Tuning a Minibinder Against a Mycolicibacterium DUF7352 Protein

An aspartate sits in a short loop of the target, a DUF7352 domain-containing protein from Mycolicibacterium, just after an isoleucine and a threonine. It places a negative charge among the loops, strands and helical residues that make up the site considered here. The binder is a helical miniprotein of 88 residues. All structures and binding effects described below are predicted by computation, and none is measured.

Target sequence, possibly one domain of the protein: MRIIRHQIAITDYQEIDLPASGKALSVAMSRIPELQNHALDLWSADYESGPPKTLAIYVVGTGNPMPDGINPDWFIGTVVTPSGLVWHAFQGLINR

Starting binder: DKDKKKLIKLIMIIIELIINALSKSKDGDKDFIKKLKKLLKMLKDPDVDLDDVEKMLKSAAKSAGKEFNAKDVLQDLAAYLIKYKNNQ

A model of the two together, with the target as the first chain:
Amino acid sequence: MRIIRHQIAITDYQEIDLPASGKALSVAMSRIPELQNHALDLWSADYESGPPKTLAIYVVGTGNPMPDGINPDWFIGTVVTPSGLVWHAFQGLINR
Amino acid sequence: DKDKKKLIKLIMIIIELIINALSKSKDGDKDFIKKLKKLLKMLKDPDVDLDDVEKMLKSAAKSAGKEFNAKDVLQDLAAYLIKYKNNQ
């Protein structure tokens, strides 16, 4: 098992591609200082077995409505950016 | 100038991230995506005017509709750009 970093947009919905079986673990501010207010880092476990898969990631700003198709039990983490914005990340159902 | 080039590159990275994410969702606002692609094209011009970038960022934020997070990010970028210009 290894841990992989993904740079993700701060949009309501985005996807990460896993090379094998795995799951989302945590989110943080982007480790690139210039991106700390505008992008997130998501960390995933790679179990190094099974076929590639895609995870749907939802980001919700505090006070904004929860998107359909996510469950609070799929919570990944909360990020407070240096500009003071607060983002909550969840895994959810693929929306294509 | 070196600092201008860094700022433009930052904005481009963020706009590309947003476009890629919205393009994967069936609910992504196609008109908003089109406006973001237009902004990205403007940013690729080495002689881009930062006043035009600010105007396009604000216009894109106004057209975001229910893309709440992207709207907030675009507004924050516009504010950052204004601070950069005021310190020149």
């Amino acid at each position: 098992m290894r841990i992989i970093r993904h740079q993700i947009a701060i949009t309501d919905y985005q996807e990460i591609d896993l090379p094998a079986s795995g799951k989302a673990l945590s989110v943080a501010m982007s480790r690139i200082p210039e991106l700390q207010n505008h992008a997130l880092d998501l960390w995933s476990a790679d179990y190094e077995s099974g076929p590639p898969k895609t995870l749907a990631i939802y980001v919700v700003g505090t006070g904004n409505p929860m998107p359909d198709g996510i469950n609070p039990d799929w919570f990944i983490g909360t990020v407070v950016t240096p500009s003071g914005l607060v983002w909550h990340a969840f895994q959810g159902l693929i929306n294509r | 100038d070196k600092d201008k080039k860094k700022l433009i590159k930052l904005i481009m990275i963020i706009i590309e991230l947003i476009i890629n994410a919205l393009s994967k969702s069936k609910d992504g606002d196609k008109d908003f995506i089109k406006k973001l692609k237009k902004l990205l094209k403007m940013l690729k011009d080495p002689d881009v005017d930062l006043d035009d970038v600010e105007k396009m960022l604000k216009s894109a934020a106004k057209s975001a509709g229910k893309e709440f997070n992207a709207k907030d990010v675009l507004q924050d970028l516009a504010a950052y750009l204004i601070k950069y210009k005021n310190n020149q």

Each step edits the best design so far, called the baseline, and is judged against it. The starting binder has no reliably predicted position on the target.

The first step, S25A, performs on a par with the baseline in silico and is not kept. It removes a hydroxyl from a binder loop, and neither version settles into a trustworthy pose.

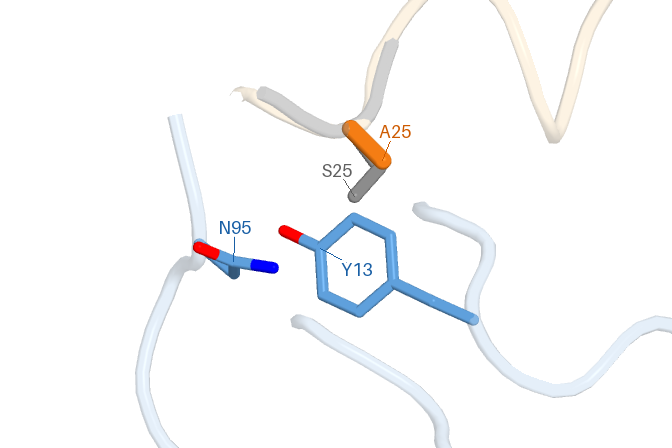
S25A near target Tyr13 and Asn95, with the old side chain in gray, the new one in orange and target residues in blue. Only one of the repeated predictions is pictured each time, with dashes for its possible hydrogen bonds; the text counts only contacts that most of the models share.

V73L underperforms in silico. Leucine adds a carbon to this side chain in the binder's fourth helix and generally suits helices better than valine, but docking remains uncertain, so no contact can be blamed.

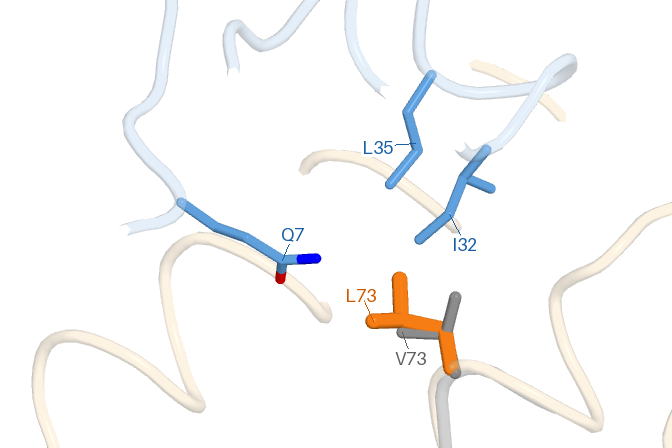
V73L with target Gln7, Ile32 and Leu35, the old binder superimposed on the new pose.

Made together, E67Y and D76Q underperform in silico. They remove negative charges from a binder loop and the fourth helix, respectively. The placement stays unresolved, and the two effects cannot be separated.

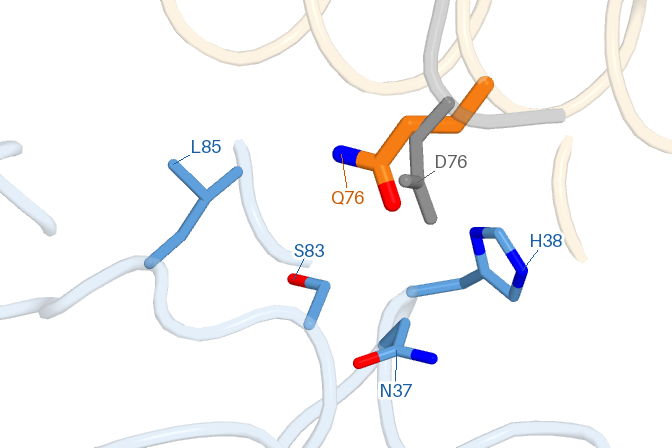
D76Q with target Asn37, His38, Ser83 and Leu85.

The pair L10F and K66R also underperforms in silico. The binder gains an aromatic ring in its first helix and keeps a positive charge in the loop, but there is no dependable interface to interpret.

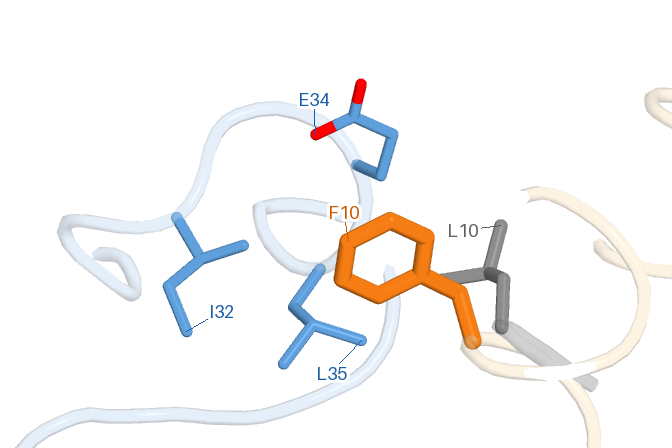
L10F beside target Ile32, Glu34 and Leu35.

With E67Q alone, the design underperforms the baseline in silico. Glutamine retains the length of the binder's glutamate without its charge, and the binding geometry is still undetermined.

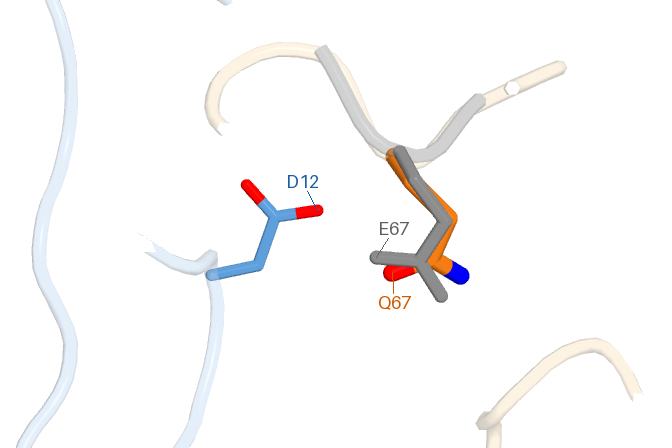
E67Q and target Asp12.

E67R likewise underperforms in silico. Reversing the charge yields no credible pose either, so Glu67 stays, for reasons that contacts cannot supply.

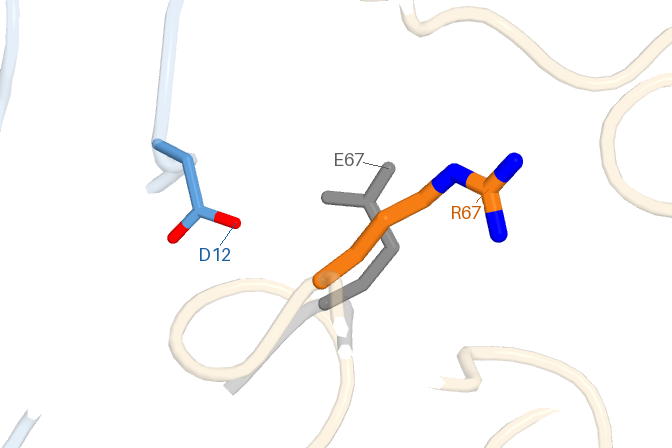
E67R and target Asp12.

K26E leaves performance in silico about level. This charge reversal in the loop after the binder's first helix does not resolve the docking, and Lys26 is retained.

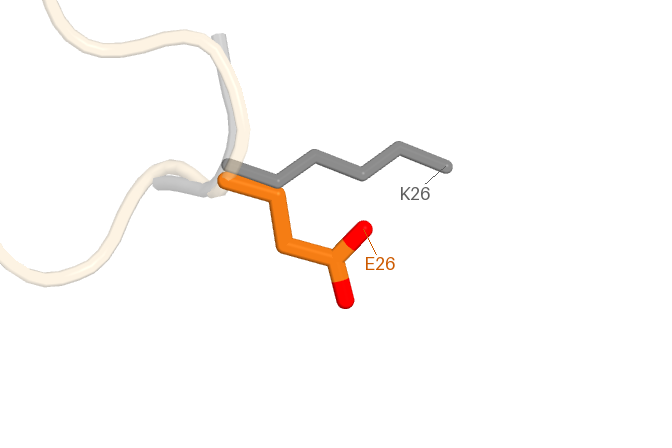
K26E, with the old binder superimposed on the new pose and no target residue close enough to draw.

Combining L10A with K66D gives a design that underperforms in silico. One edit shortens a hydrophobic side chain and the other reverses a loop charge. With the pose uncertain, either could be responsible, and the starting binder remains the baseline.

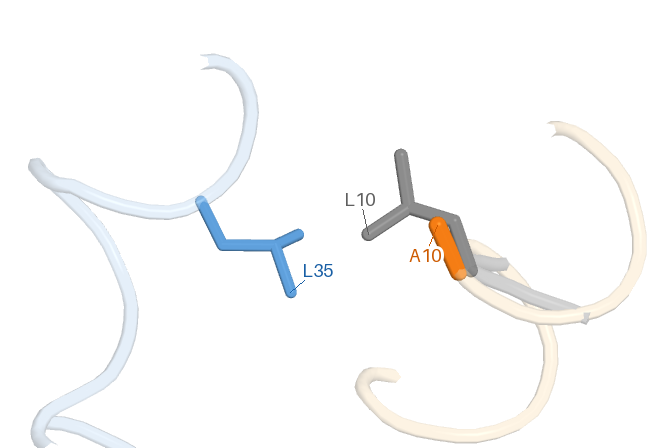
L10A and target Leu35, the old binder superimposed on the new pose.

D76E outperforms the baseline in silico and is carried forward. A confident pose now appears, in which the binder's Glu76 hydrogen-bonds to target Ser83 and rests against target Leu85. Glutamate keeps the charge of aspartate and adds a methylene, which plausibly gives it the reach for the hydroxyl and more surface for the leucine. It also tends to stabilize helices better, so the gain may partly arise within the binder.

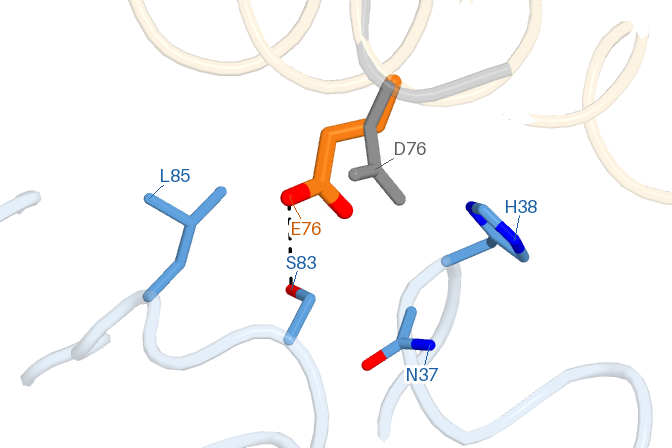
D76E with target Asn37, His38, Ser83 and Leu85.

N69S outperforms the new baseline in silico by a large margin and is adopted. At the beginning of the fourth helix, the binder's Asn69 lies against target Ile10, Thr11, Asp12 and Trp87. It hydrogen-bonds to Asp12 through both side chain and backbone, and also to the backbones of target Thr11 and Val59. Serine preserves all of this except the bond to Thr11.

The gains appear on either side. The binder's Ala70 forms a backbone-to-backbone hydrogen bond with target Ile10, while its Glu67 now contacts target Asp12 and bonds to that residue's backbone. A likely reading is that the smaller side chain lets the helix end sit more snugly against the target loop, while its hydroxyl still satisfies the nearby polar groups.

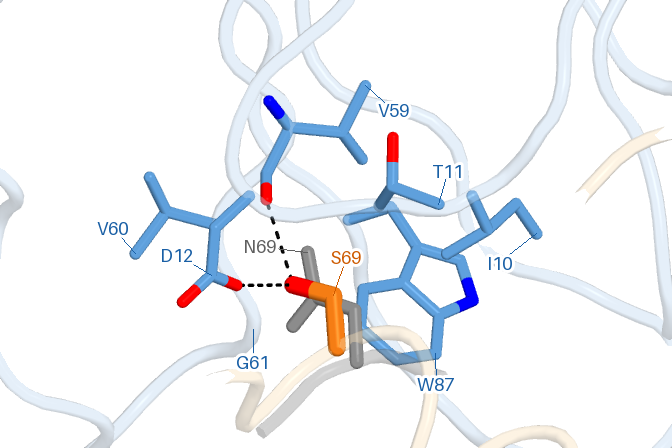
N69S among target Ile10, Thr11, Asp12, Val59 and Trp87.

K24N and F68Q jointly outperform the baseline in silico, and both are kept. In the first helix, the binder's Lys24 lies along target Glu15 and forms a salt bridge with target Asp17, whereas asparagine only grazes Glu15. In the fourth helix, Gln68 keeps the phenylalanine's backbone bond to target Asp12 and its contact with target Asn64, but loses target Pro65. Since contacts are only lost, they do not explain the improvement. A polar side chain may suit this spot better than a ring, but neither edit is tested alone.

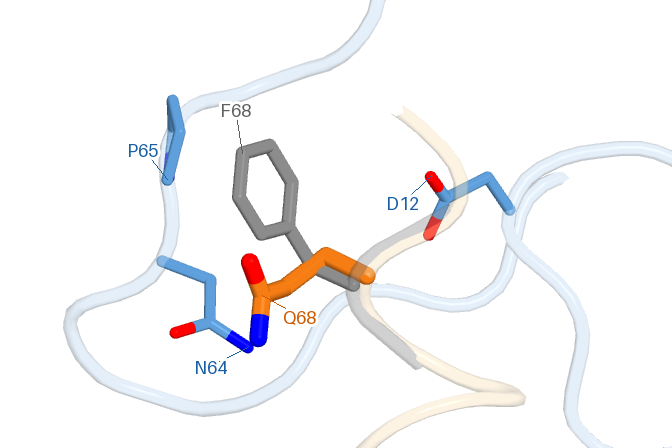
F68Q with target Asp12, Asn64 and Pro65.

Together, I18F and Q68S underperform in silico, leaving the baseline unchanged. Phenylalanine in the first helix leans on target Ala9 and Thr11, which the isoleucine hardly reaches. Ser68 retains the backbone bond to target Asp12 but no longer meets target Asn64. Further along the binder, Asp72 loses contact with target Trp87, and Leu77 with target His38. The fourth helix may be lifting away, whether because of the added bulk, the shorter side chain or both.

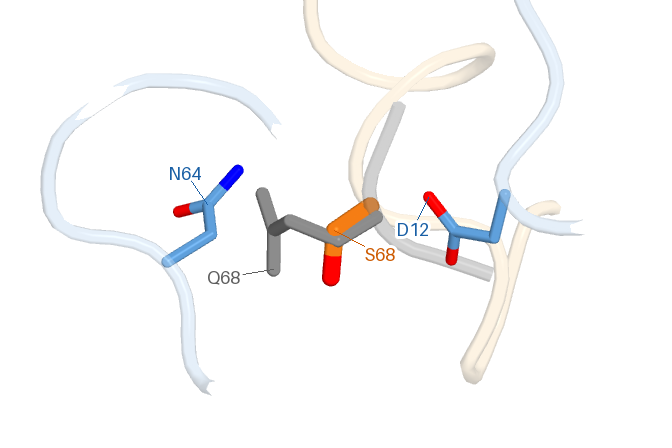
Q68S with target Asp12 and Asn64.

E67N underperforms in silico and is discarded. The binder's Glu67 touches target Thr11 and Asp12 and bonds to the Asp12 backbone, despite bringing like charges close together. Asparagine removes that repulsion, keeps the bond and adds another to Thr11, all of which looks favorable. However, the binder's Ala70 gives up its backbone bond with target Ile10 and contacts Thr11 instead. This suggests that the alignment of the two backbones matters more than the local gain.

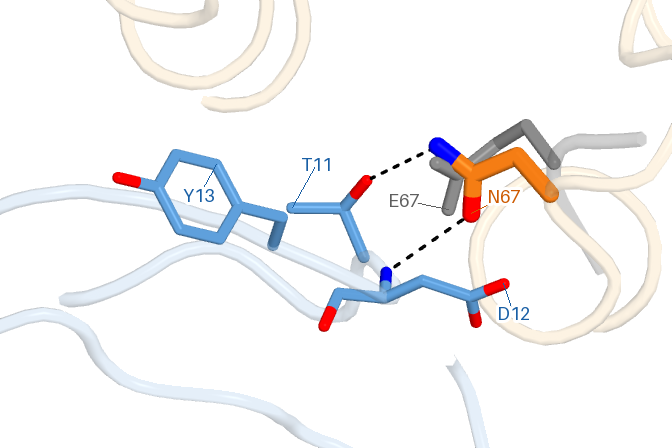
E67N beside target Thr11, Asp12 and Tyr13.

When E67N is paired with Q68S, the design again underperforms in silico, and neither edit is kept. The binder's Asn67 makes the same contacts as before, and this time Ser68 keeps both the backbone bond to target Asp12 and the contact with target Asn64. Once more Ala70 trades its bond with target Ile10 for contact with Thr11. The recurrence links that shift to Asn67, while the effect of Ser68 alone remains unknown.

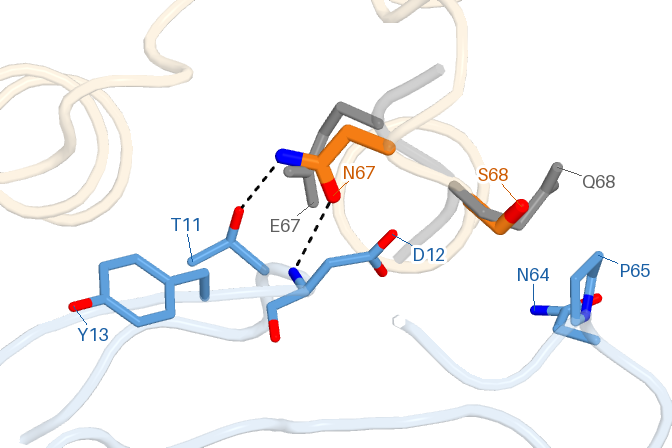
E67N and Q68S with target Thr11, Asp12, Tyr13, Asn64 and Pro65.

I19V roughly matches the baseline in silico and is not adopted. Neither side chain at this position in the first helix touches the target consistently, which fits the indifference to losing one carbon.

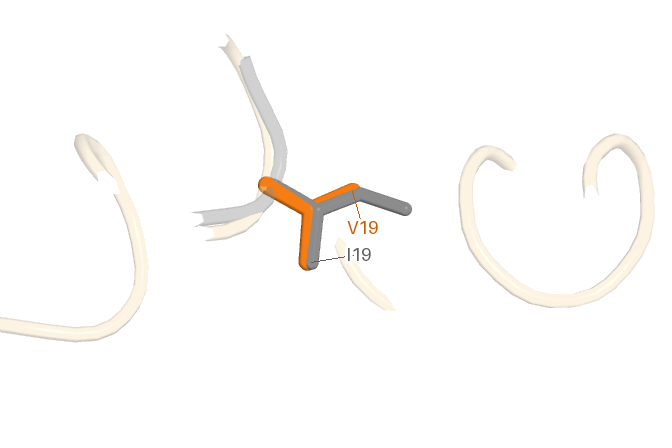
I19V, with no target residue near enough to draw.

N24L brings no appreciable change in silico, so the binder keeps Asn24. Leucine makes fuller contact with target Glu15 than asparagine does. The binder's Ile18 and Ala21 also gain contact with target Thr11, and its Lys26 forms a backbone-to-backbone bond with target Asn95. These additions may be too peripheral to count for much.

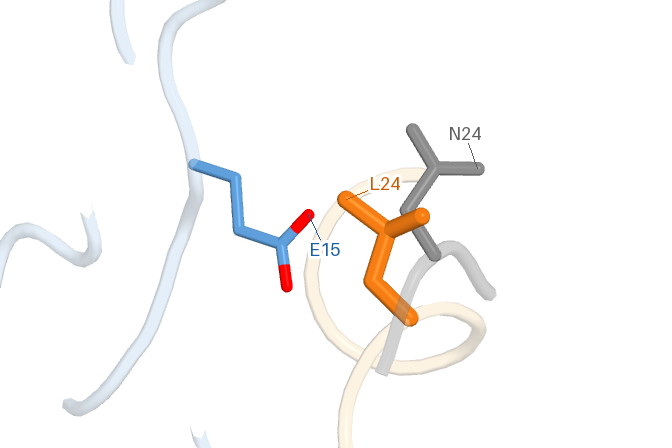
N24L and target Glu15.

The best design overall carries K24N, F68Q, N69S and D76E. It far outperforms the starting binder in silico, and its interface is predicted with confidence.

Final binder: DKDKKKLIKLIMIIIELIINALSNSKDGDKDFIKKLKKLLKMLKDPDVDLDDVEKMLKSAAKSAGKEQSAKDVLQELAAYLIKYKNNQ

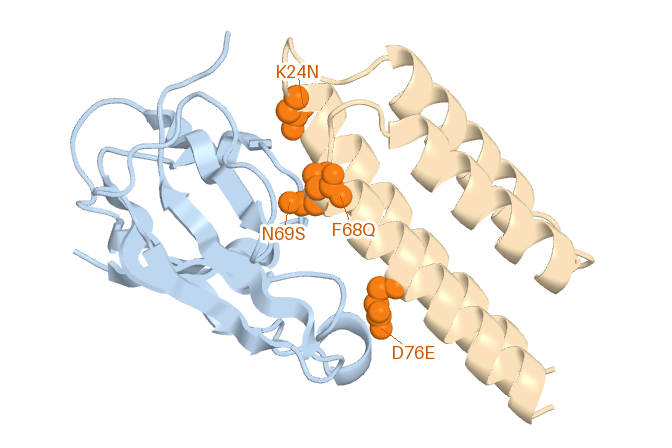
The final complex, with the target in pale blue, the binder in pale orange and the side chains that differ from the start as orange spheres.

The predictions favor a binder that sets the start of a helix against the target's loop from Ile10 to Asp12. Binder position 69 is best served, among the residues tried, by a small polar serine, which bonds to target Asp12 and the Val59 backbone and nestles against Trp87. Around it, the binder's Glu67, Gln68 and Ala70 hold the same loop through hydrogen bonds involving backbone atoms. Further along the helix, Asp72 bonds to target Asn64 and touches Trp87, while the hydrophobic Val73 and Leu77 meet target His38. Position 76 favors glutamate over aspartate, and in the final model it keeps its contact with target Leu85, though not the bond to Ser83.

The binder's first helix supplies aliphatic side chains, with Leu10, Ile13 and Ile14 against target Leu35, Leu17 against Gln7 and Ala9, Ala21 against Gln14, and Leu22 against Thr11. The loop that follows reaches target Tyr13, Asn95 and Arg96. These contacts describe the model, and their individual worth is largely untested.

The predictions discourage replacing the binder's Glu67 merely to relieve its charge, since every variant that changes it underperforms, although glutamine, arginine and tyrosine are tried only before a pose is established. The same caveat applies to the poor showing of leucine at 73 and of the paired edits involving position 10. Bulk at 18 combined with a shorter residue at 68 is also disfavored. Above all, the modelled target appears to reward a close backbone fit around its Ile10 and Asp12 more than extra contacts at the edge of the site.